Tuning a minibinder against a Sphingobium RNA ligase

The target is the 2'-5' RNA ligase from Sphingobium: MSLDAPPQPLAHRWFFALKPDAITARRTHAFAEQVLGERGLLPPEHHHVTLALTADFEREPPGLVAALLRAGDAVTAAPFDLLLDQLSGSARTVALRPAHAVPPLRDLQRRIVAAMTAQGITLRPDWSFSPHETLCYRKGAPFQRPVEGFRWAVDTFALVHSFVGRSRHETLRQWPLRPAEDPQGRLL

The starting minibinder is: MSSEEISELAIELEDSIDAVEAAKAEMLRTGKYSEDIEEKLDELMDDHDALFDVIDELSEEQYKKYKKTLDKASKLIVEVYSDLYGV

Predicted structure:
Amino acid sequence: MSLDAPPQPLAHRWFFALKPDAITARRTHAFAEQVLGERGLLPPEHHHVTLALTADFEREPPGLVAALLRAGDAVTAAPFDLLLDQLSGSARTVALRPAHAVPPLRDLQRRIVAAMTAQGITLRPDWSFSPHETLCYRKGAPFQRPVEGFRWAVDTFALVHSFVGRSRHETLRQWPLRPAEDPQGRLL
Amino acid sequence: MSSEEISELAIELEDSIDAVEAAKAEMLRTGKYSEDIEEKLDELMDDHDALFDVIDELSEEQYKKYKKTLDKASKLIVEVYSDLYGV
């Protein structure tokens, strides 16, 4: 007897991410065409930088989405610029990365992880934060080199539900990043 | 590279496309991972790259002939790889 219910995703995965605006995404895709050729590139609407993610679950755990939403609600951070100016290849990917440390990005990522931990959410094992925007999947030798790149005006982050095996992402919520409040209680 | 050698690369690529498409359809039908999807996907990437790497050696006529297969493979690789393994 089959132990499976009727067809459903192979797994459920949730992640917090930065998403480029549409203009930046399209310009980045055009750059990828120039540098990598007509190789199968990720479409602009799939571009993102993953900040943190859950394990894969065969079934959606009760209460997990509510906990993830509470985690996102608890995160406060100021907007910042993110310059992705290094092109890097690994064995299976080519991606853009920041060539230099981006302290506000690391701070945002740490706040998200802390908020997830405070909600009792287990982060994906064996994954570590290495910010990147994947451009294509291909096999090849590793490389890295500087590029002019593109600057993201980071002013939101999102929670995404991935239906693994269905090629489907659903943005559950986006949160704005907010300017620091001045000592007089006004927004800066 | 001879026309026959290029044609063989294209045949291998079509076979790899068929294998991954079959595995994808089975996963959609059953809700379970295919036992060898990672290996099939690796083979598809290899076969795609083998034909893609000789793209500059193609005549305009050969390029038109094989462009559709290359595009199909590229879309399938992106769809399946990012869906299963992208983060």
């Amino acid at each position: 007897m089959s132990l499976d219910a009727p067809p459903q995703p192979l797994a459920h995965r949730w992640f917090f991410a930065l998403k480029p605006d549409a203009i930046t995404a399209r310009r980045t895709h055009a750059f990828a065409e120039q540098v990598l050729g007509e190789r199968g590139l990720l479409p602009p609407e799939h571009h993102h930088v993953t900040l943190a993610l859950t394990a894969d679950f065969e079934r959606e755990p009760p209460g997990l989405v509510a906990a993830l939403l509470r985690a996102g609600d608890a995160v406060t951070a100021a907007p910042f610029d993110l310059l992705l100016d290094q092109l890097s290849g690994s064995a299976r990917t080519v991606a853009l990365r920041p060539a230099h440390a981006v302290p506000p990005l690391r701070d945002l990522q740490r706040r998200i992880v802390a908020a997830m931990t405070a909600q009792g959410i287990t982060l994906r094992p064996d994954w570590s934060f290495s910010p990147h925007e994947t451009l294509c999947y291909r096999k090849g030798a590793p490389f890295q080199r500087p590029v002019e790149g593109f600057r993201w005006a980071v002013d939101t982050f999102a929670l995404v539900h991935s239906f693994v095996g269905r090629s489907r992402h659903e943005t559950l919520r986006q949160w704005p990043l907010r300017p620091a409040e001045d000592p007089q209680g006004r927004l800066l | 590279m001879s026309s026959e050698e290029i044609s063989e690369l294209a045949i291998e690529l079509e076979d790899s496309i068929d294998a991954v498409e079959a595995a994808k359809a089975e996963m959609l039908r059953t809700g379970k991972y295919s036992e060898d999807i990672e290996e099939k996907l690796d083979e598809l990437m290899d076969d795609h790259d083998a034909l893609f790497d000789v793209i500059d050696e193609l005549s305009e006529e050969q390029y038109k002939k094989y462009k559709k297969t290359l595009d199909k493979a590229s879309k399938l690789i992106v769809e399946v790889y990012s869906d299963l393994y992208g983060v």

All structures and changes in binding described here are computed predictions, and none has been checked by measurement.

What does L28Y do in the binder's first helix? It is expected to enhance affinity. Leu28 only grazes the target's Pro7, Gly165 and Arg166, whereas tyrosine rests against Arg166 and makes a backbone hydrogen bond with it. The ring probably offers the long arginine side chain a broader surface. This design becomes the baseline.

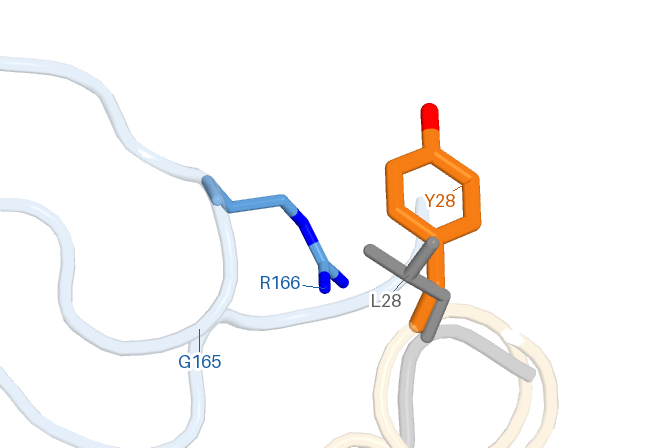
L28Y near the target's Gly165 and Arg166, with the old side chain gray, the new one orange and target residues blue. These views use one predicted model apiece and draw its polar contacts as dashes; the text follows the consensus of the predictions, so the two can differ.

How does V87F fare at the binder's C-terminus? Predicted affinity is essentially unchanged. Valine touches the target's Leu53, and phenylalanine also reaches Arg13, Arg124 and Trp127. However, the binder's Gly86 loses its backbone hydrogen bond to Arg13, which may cancel the gain. Val87 stays.

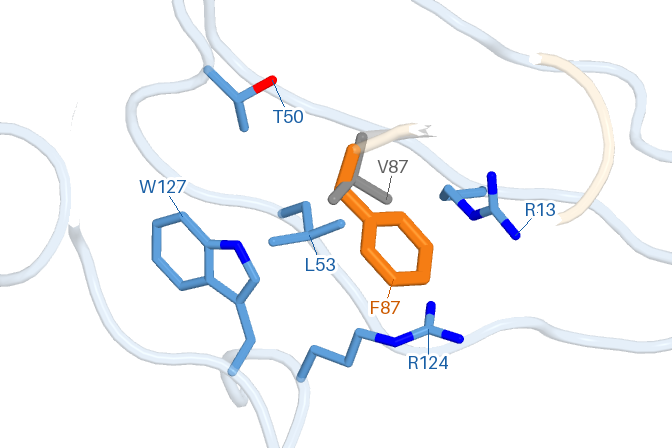
V87F with the target's Arg13, Leu53, Arg124 and Trp127.

What about Y33F+D42Q? Predicted affinity decreases, so the pair is dropped. In the loop after the first helix, Phe33 keeps the contact with the target's Leu10 and adds Val164. In the second helix, Gln42 trades a salt bridge to the target's Arg92 for a hydrogen bond and packing. Losing the charge pair is a plausible cost, though either substitution could be responsible.

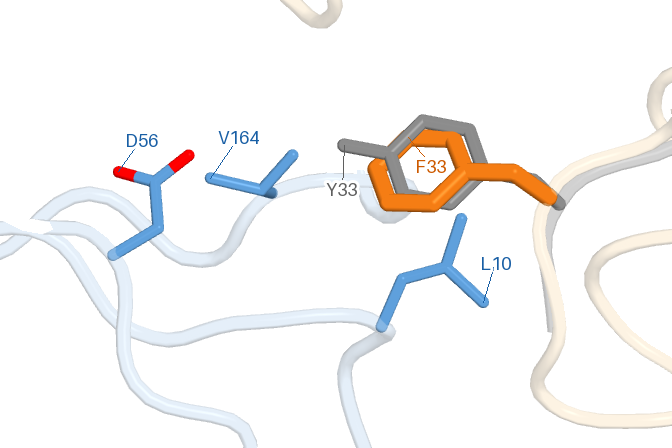
Y33F with the target's Leu10 and Val164.

What happens with three aromatic substitutions, K32Y+M45F+F52Y? The combination is predicted to boost binding and becomes the baseline. Lys32 hardly meets the target, but Tyr32 lies along its Pro7, Gln8 and Pro9, and the binder's neighboring Gly31 and Tyr33 gain backbone hydrogen bonds to Leu10 and Gln8. In the second helix, Phe45 extends methionine's contacts with the target's Arg138 and Lys139 to Arg92 and Tyr137, while Tyr52 stays against Arg39. Flat rings suit prolines and the hydrocarbon stems of basic residues, but the credit here is shared.

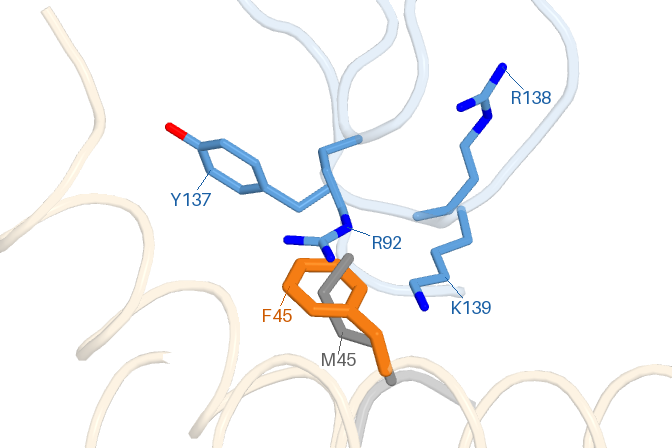
M45F with the target's Arg92, Tyr137, Arg138 and Lys139.

Does Y28Q+V87F shift anything? Predicted affinity holds about level, and the baseline stands. Gln28 gives up tyrosine's packing and hydrogen bonds with the target's Arg166, while residue 87 moves from the target's Trp127 to Arg13. Tyr28 may matter less in this background, or the substitutions may offset each other.

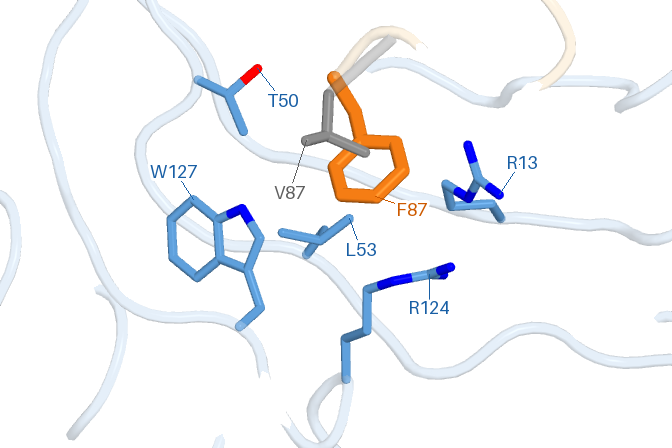
V87F with the target's Arg13 and Trp127.

And V87F alone on this baseline? It ranks about the same and is set aside. Phenylalanine keeps valine's contact with the target's Trp127 and adds Arg13, Leu53 and Arg124. Perhaps a chain end is too mobile for extra contacts to count for much.

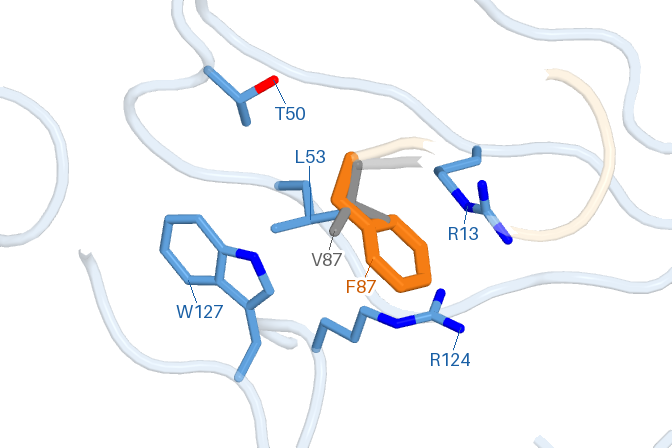
V87F with the target's Arg13, Leu53, Arg124 and Trp127.

What comes of Y52H+S82Y? There is no clear change in predicted affinity, and neither is kept. His52 still lies against the target's Arg39 and adds a hydrogen bond to it. In the third helix, Ser82 touches only the target's Tyr137, while Tyr82 also reaches its His46, His48 and His169. A gain at one position could be masking a loss at the other.

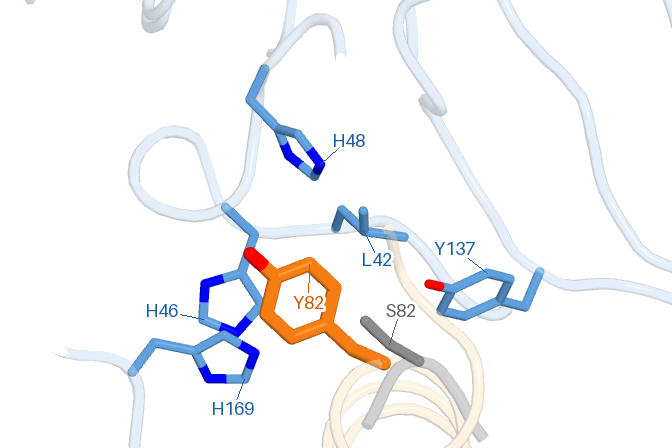
S82Y with the target's His46, His48, Tyr137 and His169.

How does the second helix take F45L+H48Y? Predicted affinity is far lower, so the baseline stays. Leu45 retains only the target's Lys139, letting go of Arg92, Tyr137 and Arg138. The binder's Tyr48 meets the target's Arg39 much as histidine does. The contacts point to the missing ring at 45, although the bulkier residue at 48 could contribute.

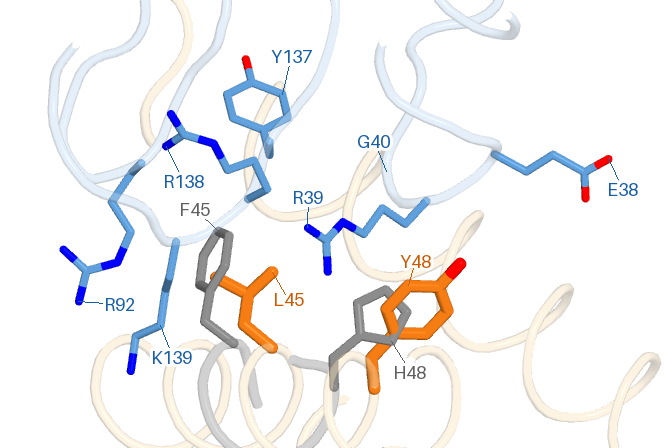
F45L+H48Y with the target's Arg39, Arg92, Tyr137, Arg138 and Lys139.

What is the effect of Y81L in the third helix? It is expected to reduce affinity and is discarded. Tyr81 spans the target's Arg92 and Tyr137, but leucine reaches only Tyr137, and the binder's Ile77 loses touch with that residue. This patch seems to prefer the reach and flat face of a ring.

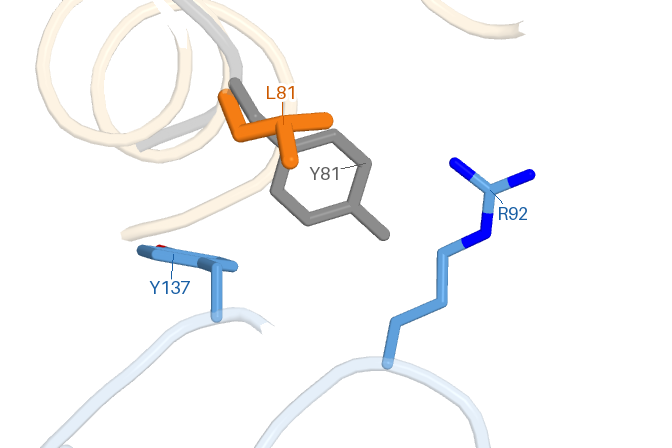
Y81L with the target's Arg92 and Tyr137.

Where does Y52T+V78A land? It ranks lower and is not carried forward. Thr52 has no stable contact in place of tyrosine's with the target's Arg39, and Ala78, in the third helix, loses valine's packing on the target's Gly40 and Leu42. Salt bridges to the target's Glu38 and Arg39 disappear too. Shrinking both side chains likely leaves this loop poorly supported.

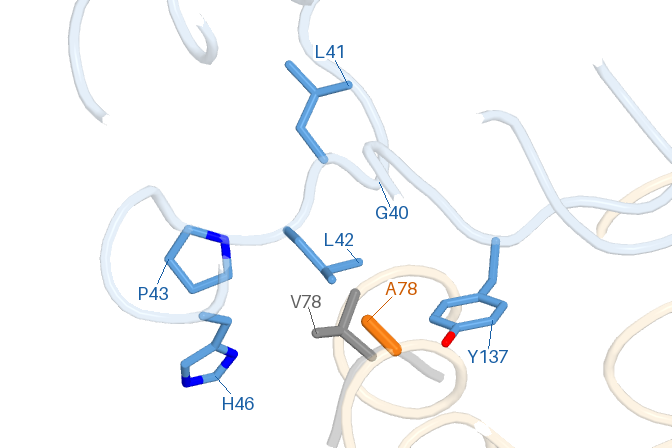
V78A with the target's Gly40, Leu42 and Tyr137.

What does Y33M+D42E bring? Predicted affinity barely moves, and the baseline is retained. Met33 loses the target's Pro9 and Val164 but keeps Leu10 and the backbone hydrogen bond to Gln8. Glu42 preserves aspartate's salt bridges to the target's Arg92 and Lys139. Together with round three, this suggests that charge matters more than length at 42.

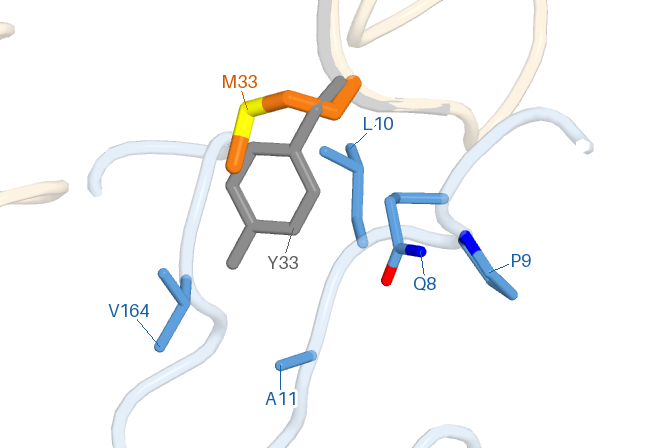
Y33M with the target's Gln8, Pro9, Leu10 and Val164.

What if the substitutions are D49A+S82Y? Predicted affinity increases, making this the new baseline. Ala49, in the second helix, gives up a salt bridge to the target's Arg39 and sits against Lys139 instead. Tyr82 again extends from the target's Tyr137 to its His46, His48 and His169. Since S82Y gave no net gain alongside Y52H, its partner appears to matter. Exposed salt bridges often contribute little, which may be why Asp49 can go.

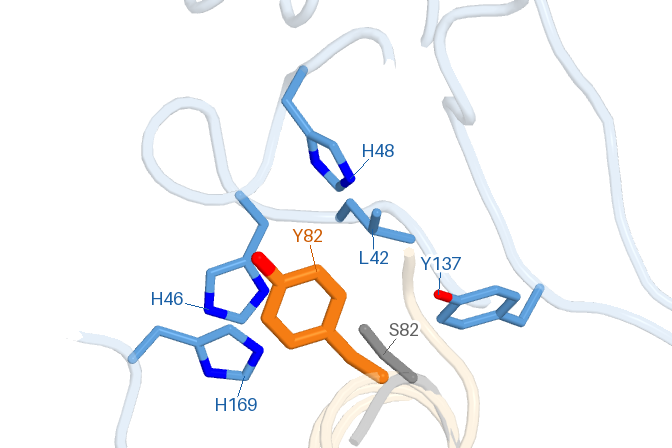
S82Y with the target's His46, His48, Tyr137 and His169.

How does Y33F+S74R compare? It is predicted to diminish binding sharply and is rejected. Phe33 keeps tyrosine's packing but loses a hydrogen bond to the backbone of the target's Ala11. In the third helix, Ser74 hydrogen-bonds to the backbone of the target's Gly40, whereas arginine merely brushes that loop. Methionine was tolerated at 33 in an earlier pair, so suspicion leans toward Arg74, though Phe33 has now appeared in two lower-ranking designs.

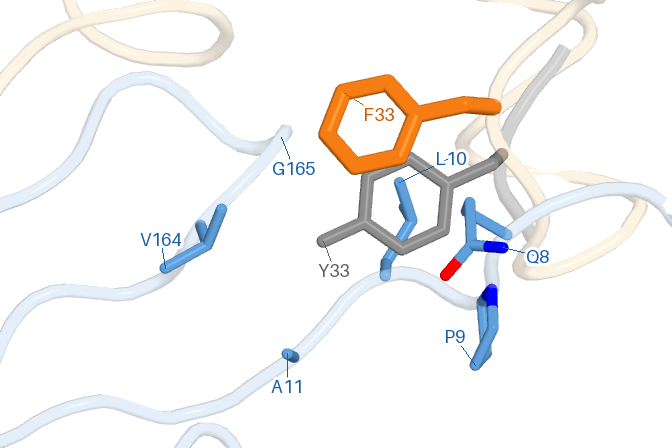
Y33F with the target's Gln8, Pro9, Leu10, Ala11 and Val164.

What follows from M27L+Y32F+S74L? Predicted affinity drops steeply, and the baseline is unchanged. In the baseline, Met27 of the first helix touches the target's Leu10, Tyr32 covers Pro7 to Pro9, and Ser74 bonds to Gly40. The variant cannot be placed on the target with confidence, so there are no new contacts to explain the result.

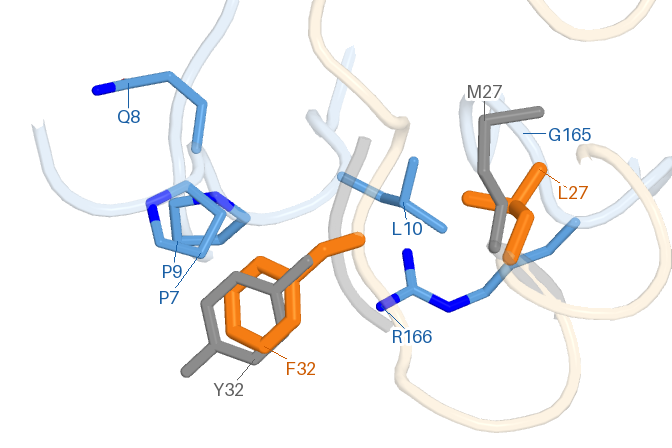
M27L and Y32F, laid onto the baseline's pose, with the target's Pro7, Gln8, Pro9 and Leu10.

What does S74V do by itself? Predicted affinity is lower, so serine stays. Valine nestles against the target's Arg39 and Gly40 but cannot make serine's hydrogen bond, and the binder's His48 loses contact with Arg39. Every design that replaces Ser74 ranks lower, which suggests a small hydroxyl suits this stretch of target backbone.

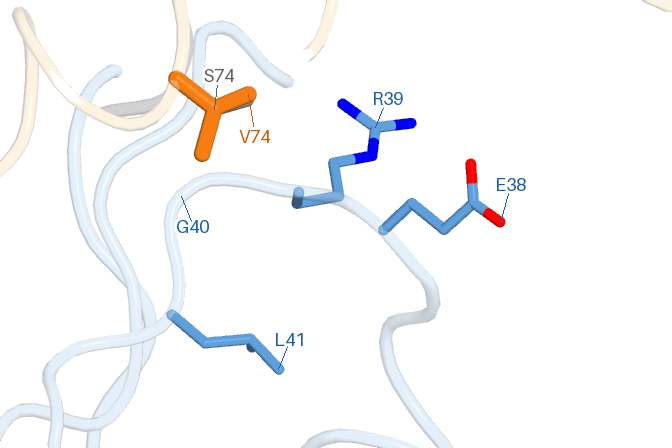
S74V with the target's Arg39 and Gly40.

How about Y82V? It is expected to reduce affinity greatly and is dropped. Valine touches the target's Leu42 and Tyr137 but falls short of the histidines that tyrosine reaches. This single substitution shows how strongly the prediction prefers tyrosine here, probably for its ring contacts, although valine's poor fit in helices may add to the gap.

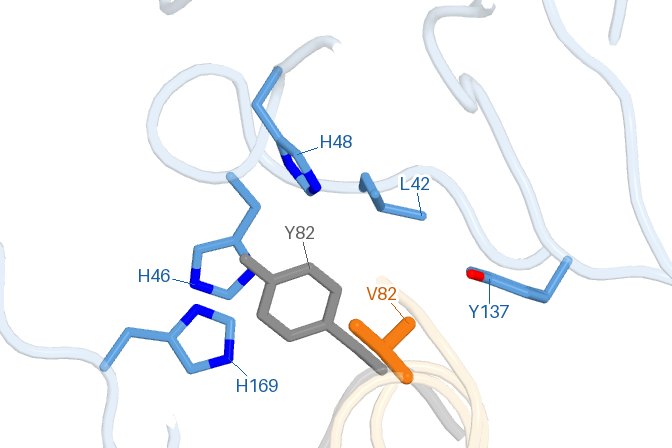
Y82V with the target's Leu42, His46, His48, Tyr137 and His169.

What does L84G do near the end of the third helix? The variant ranks lower, and Leu84 is kept. Leucine's backbone hydrogen-bonds to the target's Arg13, while glycine only skims Arg13 and Val164. Glycine has the same backbone groups, so its flexibility may be loosening the helix end.

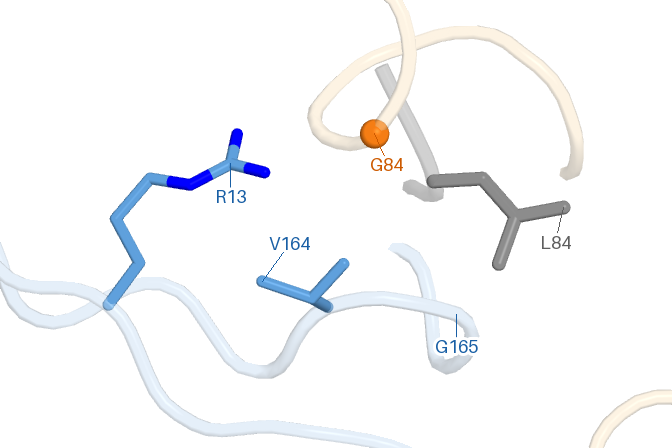
L84G with the target's Arg13 and Val164.

The best design overall comes from round twelve and carries L28Y+K32Y+M45F+D49A+F52Y+S82Y. Its predicted affinity is far higher than that of the start, and its interface is modelled with confidence.

Its sequence is: MSSEEISELAIELEDSIDAVEAAKAEMYRTGYYSEDIEEKLDELFDDHAALYDVIDELSEEQYKKYKKTLDKASKLIVEVYYDLYGV

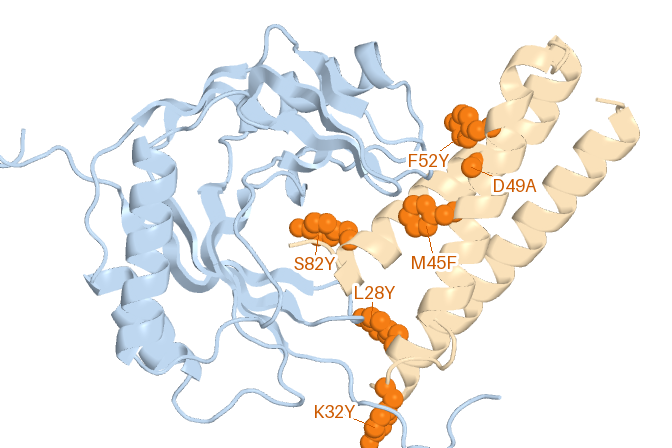
The final complex, with the target pale blue, the binder pale orange and side chains that differ from the start as orange spheres.

For this target, the predictions favor aromatic rings around its Tyr137. The clearest cases are the binder's Tyr82, reaching the target's histidines, and Tyr81, beside Tyr137 and Arg92. Evidence from combined substitutions also supports Phe45 on the same patch, Tyr32 along the target's N-terminal prolines, a ring at 52 against Arg39, Val78 against Leu42 and an acid at 42 facing Arg92. Ser74 is favored for bonding to the backbone of the target's Gly40. The binder's Asp83 bonds to the target's backbone from Gly165 to Ser167, but was never varied.

Tyr28 helps early but seems less critical later, alanine serves at 49, and extra bulk at 87 brings no predicted gain. The predictions argue against small or aliphatic replacements for the central rings, larger side chains at 74 and glycine at 84, and they give reason for caution with phenylalanine at 33.